# Shaping a minibinder for a Clostridium acetyltransferase

The target is spermine/spermidine acetyltransferase from Clostridium.

Target sequence: MVGFLVYDYDEKLAGWSFSRFMIDIKYQNKGFGAKALERFLEFFRNKFPNQDLYTSVEIDNEVTIKLYEKYGFTKKDSFEYKIEETTCREFRMLKEAW

Starting binder: GKRVKLIFPDDENGRFYFVEVEFSGPNSPEAAEKLVDIFEKYMKEGSSDFEKLRESLEELAKEQDEEEAEAIRIFLQLLDQVR

In silico complex, binder last:
């Protein structure tokens, strides 16, 4: 097993979203993130045709942002939230139905 | 409900495949988050102590309603088959 992700329909976005996309550290930087994302997007299009797909990513995660942009995600918004004493800043990204 | 996908390499075809568990009970968001946190810790620790993972997931299942507890047990069974 090389990684995992979580996806569901987000009622606040009124659309499908995936999160927690993670490749195991021992498999990172081997192109497995791109292959896994490509495979997930193929699965999603087949199961949920004509649906938009959201994700989010920390604003300073340049590697993941570039990966998502390569696969047709565009930045739509940014938002902040606090978990305890840590401020988190993320982009909301969208891939329109394909 | 929340859907968790495990990602596996398919060396025969050069493609990845998924195994999916859906959390659909009344507390599914919270239960799925706790399961994912436990599983992330296991992976970050080198995926080496499966019995510790099993114990953690079994304890989590005891804290959940029947539907979420069953989803956690299915997830654990799938992990055990493919580890």

Nothing here is measured: every structure and every effect on binding is a computed prediction.

## The first strand and its neighbours

K5L: keep or toss, binding-wise?

Keep; predicted binding improves greatly, and this mutant becomes the working design. Like the lysine, leucine on the binder's first strand pairs its backbone with target Leu5 and lies against target Leu5, Tyr7, Phe40 and Phe43. This oily patch probably prefers a side chain with no charge to bury.

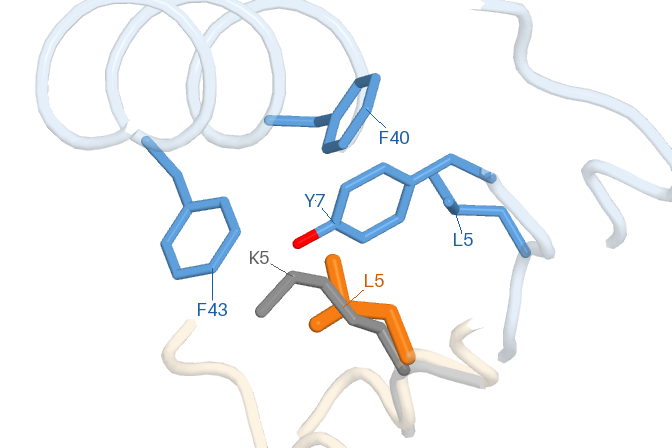
K5L, with the old side chain gray, the new one orange, and target Leu5, Tyr7, Phe40 and Phe43 blue. In every panel, a dashed line is a polar contact in that particular model; the text goes by what most predictions agree on, which may be fewer bonds.

How would binding shift if the binder took on G1S/F8M?

It is predicted to strengthen, so both substitutions stay. Ser1 only grazes target Asp8, while Met8 takes over phenylalanine's contact with target Met1. A flexible side chain may fit there more easily, but neither substitution is tested alone.

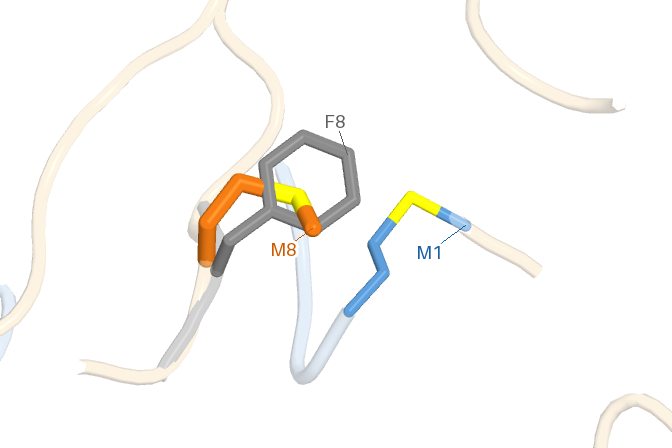
F8M beside target Met1.

Could you say whether I7S/R15Q/E33Y is favourable for binding?

No, it is predicted to be very unfavourable and is dropped. Binder Ile7 pairs its backbone with target Val2 and Gly3 and nestles against Phe4, Phe21 and Ala36; serine gives up nearly all of this. Gln15 loses touch with target Arg39, and position 33 stays peripheral.

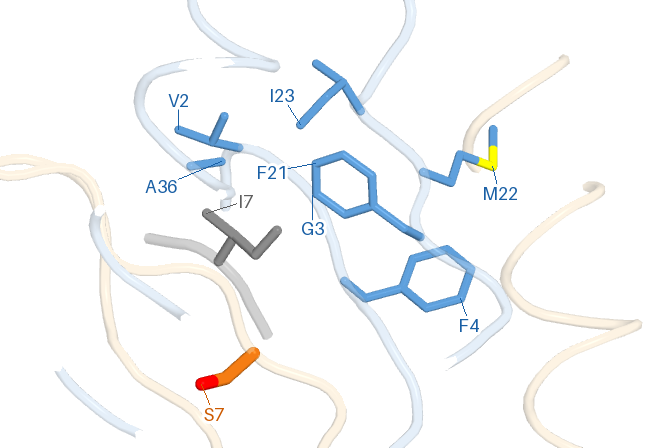
I7S among target Val2, Gly3, Phe4, Phe21 and Ala36.

G14S/F16T/E33V: keep or toss?

Toss; modelled binding worsens. In the binder's loop, Phe16 covers target Val2, Phe32, Lys35 and Ala36, whereas the smaller threonine reaches only Phe32 and Ala36. The loop's backbone hydrogen bonds to target Lys35 and Arg39 also vanish. Val33, like the glutamate, merely brushes target Arg20.

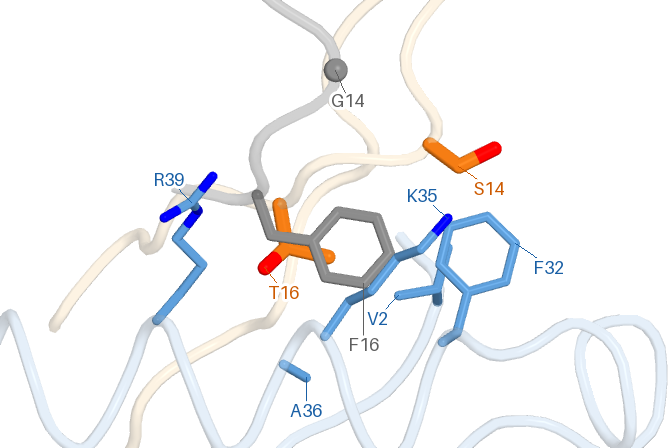
G14S/F16T near target Val2, Phe32, Lys35, Ala36 and Arg39.

What would V4I/I7S/R15A do to binding?

It is expected to weaken sharply, so the working design stands. Ile4 remains marginal, and Ala15 hardly reaches target Arg39. Ser7 keeps the backbone pairing this time but loses target Phe4, Phe21 and Ala36, suggesting that pairing cannot replace hydrophobic filling.

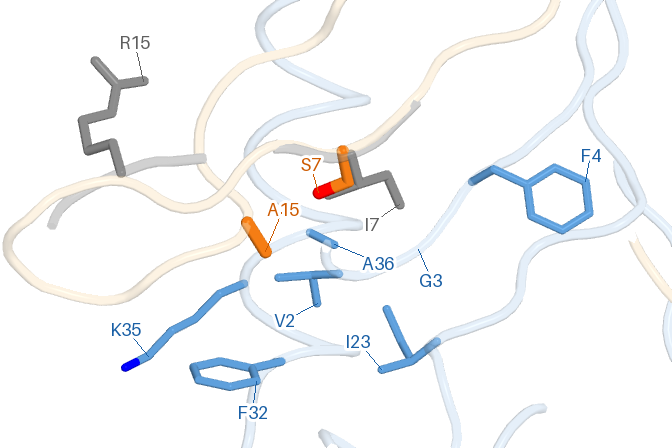
I7S/R15A with target Val2, Gly3, Phe4, Lys35 and Ala36.

Is I7W/V36Q a favourable change?

No, the prediction is much worse, and both are discarded. Trp7 reaches target Leu5 and Phe40 but leaves Phe21, and its bulk may disturb the strand. On the binder's first helix, polar Gln36 gives up valine's close contacts with target Phe4, Val6 and Arg20. Either could be responsible.

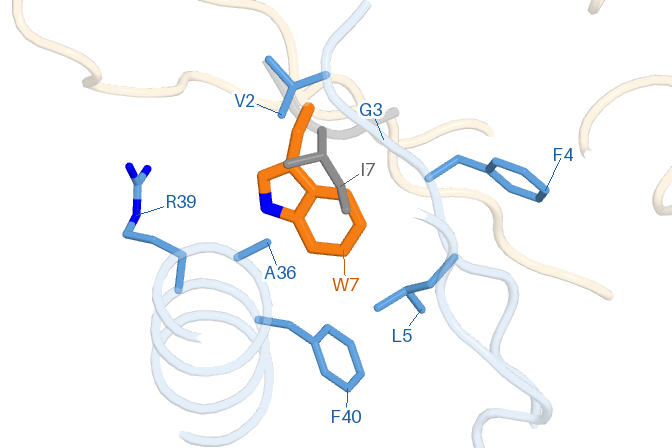
I7W among target Val2, Phe4, Leu5, Ala36 and Phe40.

I7M: keep or toss, for binding?

Toss; computed binding declines. Methionine preserves the backbone pairing and most contacts, but no longer rests against target Val2. Being hydrophobic is apparently not enough, and isoleucine's branched shape may matter.

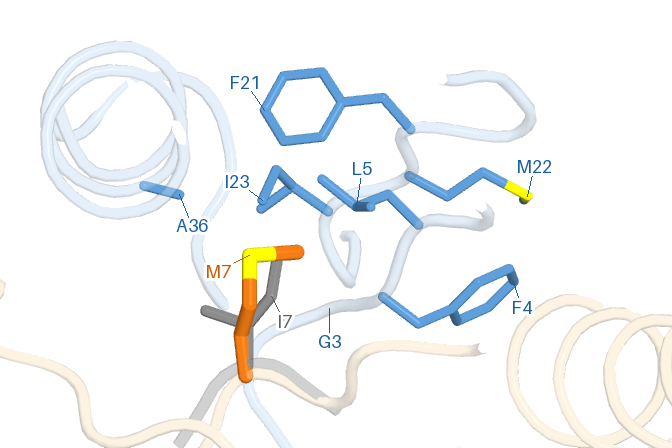
I7M beside target Gly3, Phe4, Phe21 and Ala36.

## The first helix and the amino terminus

How would binding shift with K44R?

It is predicted to stay about the same, and Lys44 remains. Both long, positively charged side chains lean on target Met22, plausibly doing the same job.

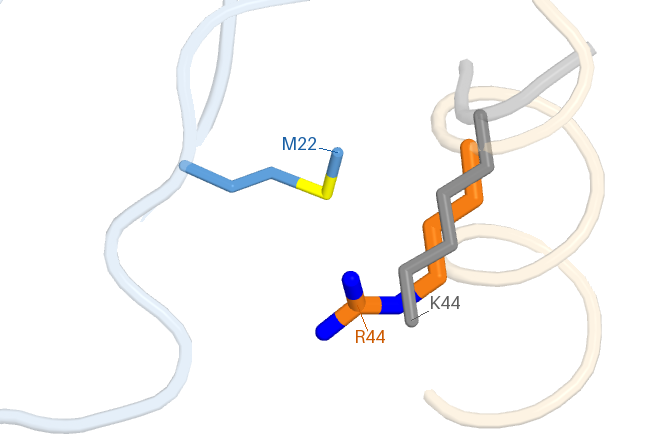
K44R next to target Met22.

May I ask whether K2P/V36A favours binding?

Yes, it is predicted to, and both join the working design. Pro2 rests against target Asp8, giving up lysine's salt bridge there and its contact with target Val6. Binder Ser1 gains a backbone hydrogen bond to Asp8, and binder Arg3 meets target Trp16, perhaps because proline steadies the terminus. Ala36 keeps target Phe4 and Arg20 but loses Val6. The two contributions cannot be separated.

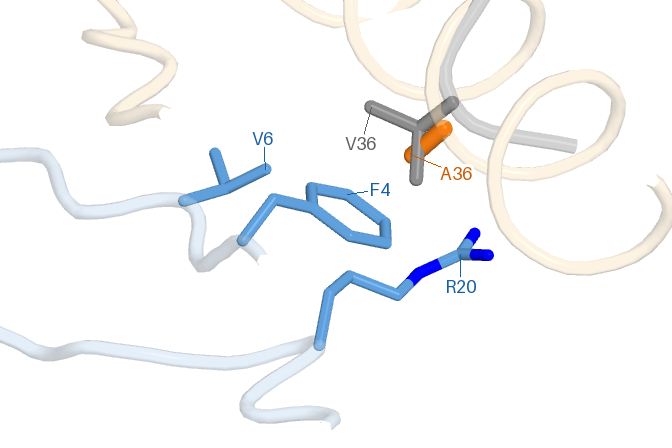
V36A facing target Phe4, Val6 and Arg20.

## The strands and their connecting loop

S1V/F18L: keep or toss?

Toss; predicted binding falls steeply. Val1 retains the backbone hydrogen bond to target Asp8. On the binder's second strand, Leu18 still meets target Arg39 and Phe43 but misses Phe40, so this aromatic patch may need phenylalanine's broad ring.

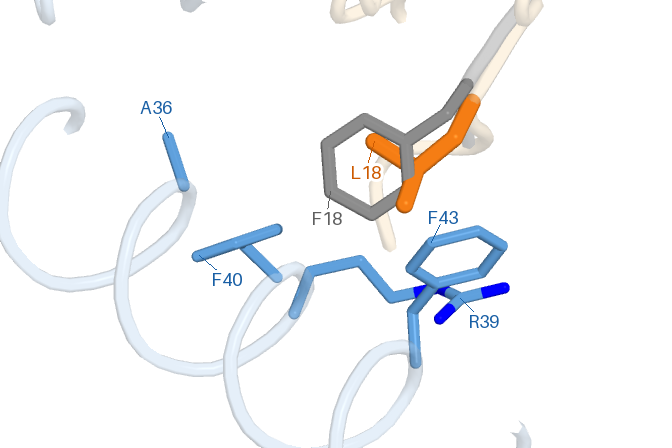
F18L with target Ala36, Arg39, Phe40 and Phe43.

How would binding respond to R15N/E33H?

It is expected to weaken, and neither is adopted. Asn15 replaces a like-charge encounter with target Arg39 by a hydrogen bond, but forfeits the salt bridge to target Glu42. His33 trades a salt bridge with target Arg20 for a hydrogen bond. The lost charge pairs may outweigh the relieved repulsion.

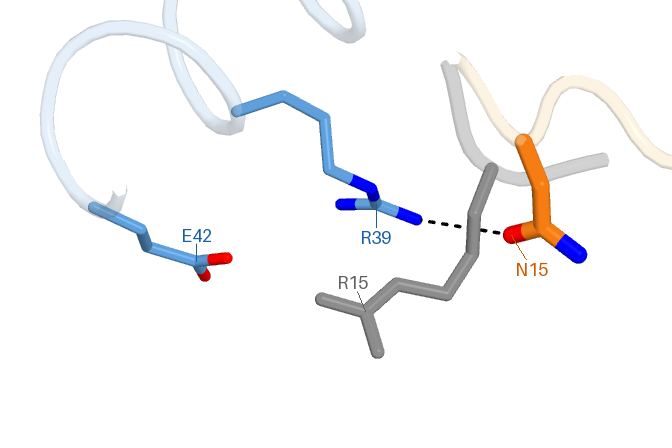
R15N near target Arg39 and Glu42.

Would you call L6W/P9I favourable?

No, it is modelled as strongly unfavourable and is set aside. Trp6 still touches target Met1, and Ile9 target Val2, so these contacts explain little. Binder Leu5 loses target Tyr7 and binder Arg15 loses target Arg39, hinting at a wider shift.

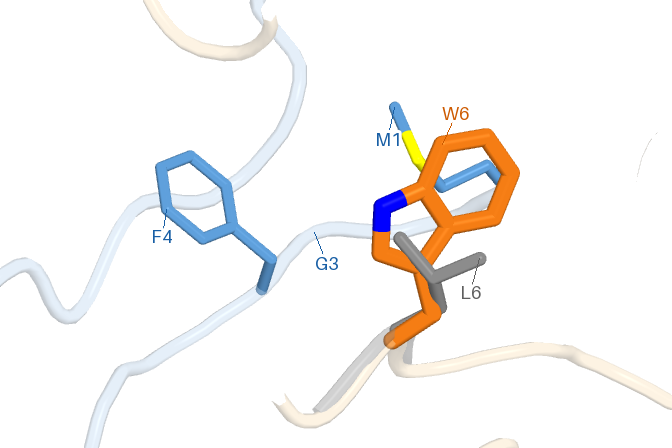
L6W beside target Met1, Gly3 and Phe4.

## The helix and loop around the target's amino terminus

M43L: keep or toss, binding-wise?

Toss; computed binding worsens. Leucine on the first helix keeps methionine's contacts with target Met1, Gly3, Phe4, Met22 and Asp24, along with the backbone hydrogen bond to Ile25. The contacts do not explain the decline.

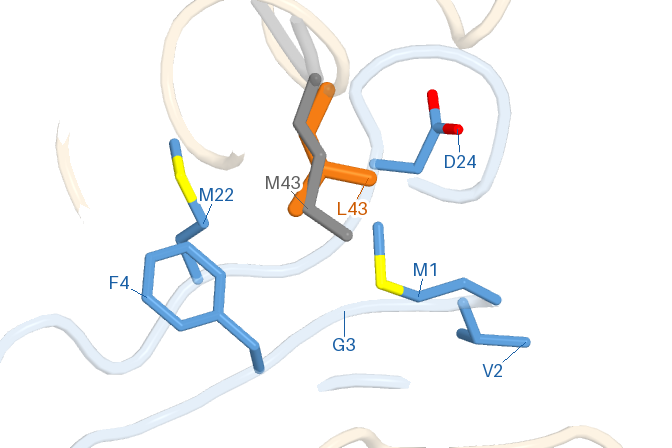
M43L among target Met1, Gly3, Phe4, Met22 and Asp24.

How would binding shift if the binder took on F16W?

It is predicted to weaken, so Phe16 stays. Tryptophan covers the same target residues, but the backbone hydrogen bond to target Arg39 disappears, and binder Ile7 loses target Phe21. The larger ring may nudge its neighbours out of place.

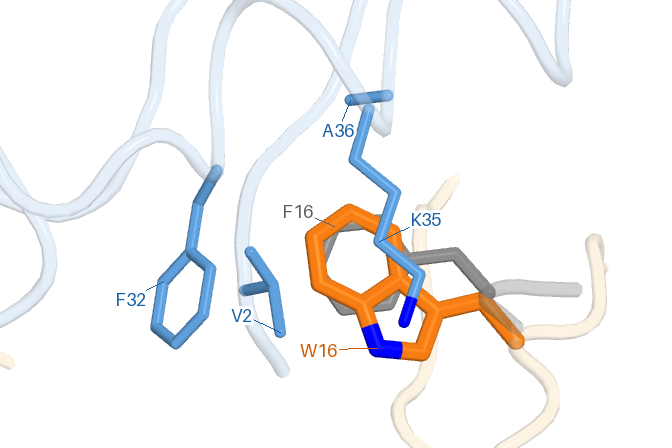
F16W against target Val2, Phe32, Lys35 and Ala36.

Could you say whether P29R/F39L/M43L is favourable?

Yes, predicted binding improves, and all three enter the working design. Where Pro29 has no lasting contact, Arg29 forms a salt bridge with target Asp8 and a hydrogen bond to the backbone of target Tyr9. Leu39 keeps target Met1 and Phe4, Leu43 loses Met1, and binder Ser47 gains a hydrogen bond to target Lys26. Since M43L alone fares worse, the benefit probably comes from its companions or the combination.

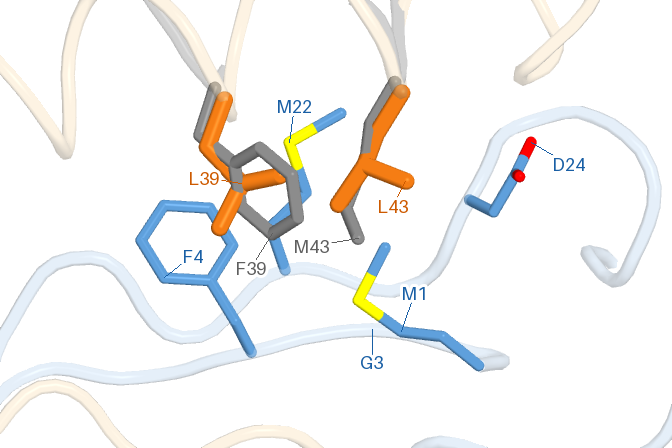
F39L/M43L with target Met1, Gly3, Phe4, Met22 and Asp24.

L6V/F16W/S47G: keep or toss?

Toss; modelled binding weakens. The binder's Val6 and Trp16 keep their predecessors' contacts, including the hydrogen bond to target Arg39. However, Gly47 lacks serine's hydrogen bonds to target Asp24 and Lys26, and binder Ile7 loses target Phe4, Phe21 and Ala36. Either loss could contribute.

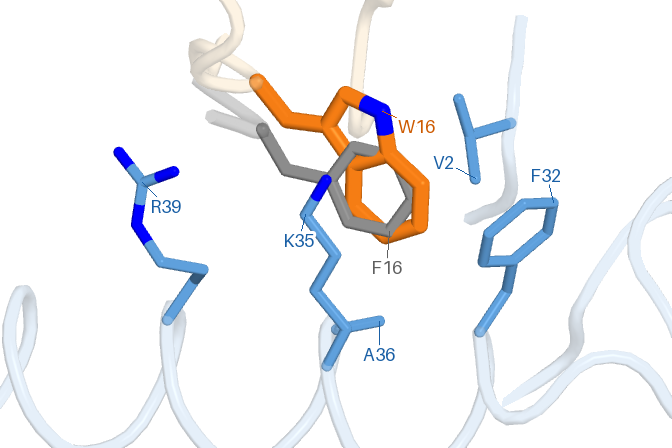
F16W near target Val2, Phe32, Lys35, Ala36 and Arg39.

## The whole interface

The best design carries G1S/K2P/K5L/F8M/P29R/V36A/F39L/M43L. It is predicted to bind far better than the starting binder, with a confidently modelled interface.

Its sequence: SPRVLLIMPDDENGRFYFVEVEFSGPNSREAAEKLADILEKYLKEGSSDFEKLRESLEELAKEQDEEEAEAIRIFLQLLDQVR

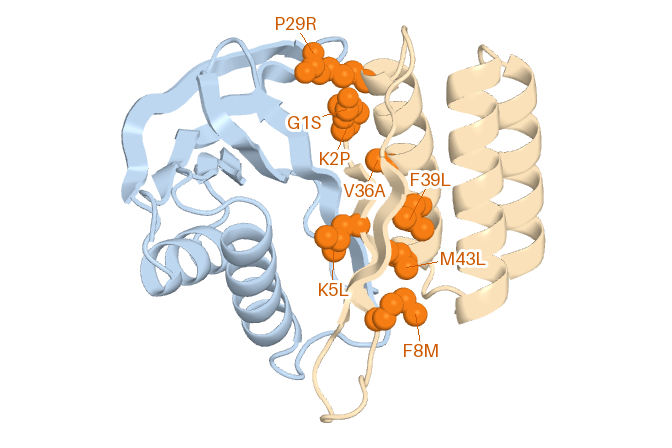
The final complex, with the target pale blue, the binder pale orange and the substituted side chains as orange spheres.

The predictions favour a binder strand that pairs with the target's backbone at Val2, Gly3, Leu5 and Tyr7, supported by well-fitted hydrophobic side chains. Single substitutions support leucine at binder position 5, isoleucine at 7 and phenylalanine at 16. Evidence for phenylalanine at 18 is less direct.

Combined substitutions suggest compact nonpolar residues at binder positions 36 and 39, against target Phe4, and proline at 2. They also favour polar partners around that core: binder Arg29 for target Asp8, Glu33 for target Arg20, and Ser47 for target Asp24 and Lys26.

The predictions discourage lysine at binder position 5, replacing Ile7, enlarging Phe16, and M43L on its own. Mutants that shrink the rings at 16 or 18, or replace Arg15 and Glu33 together, also fare poorly.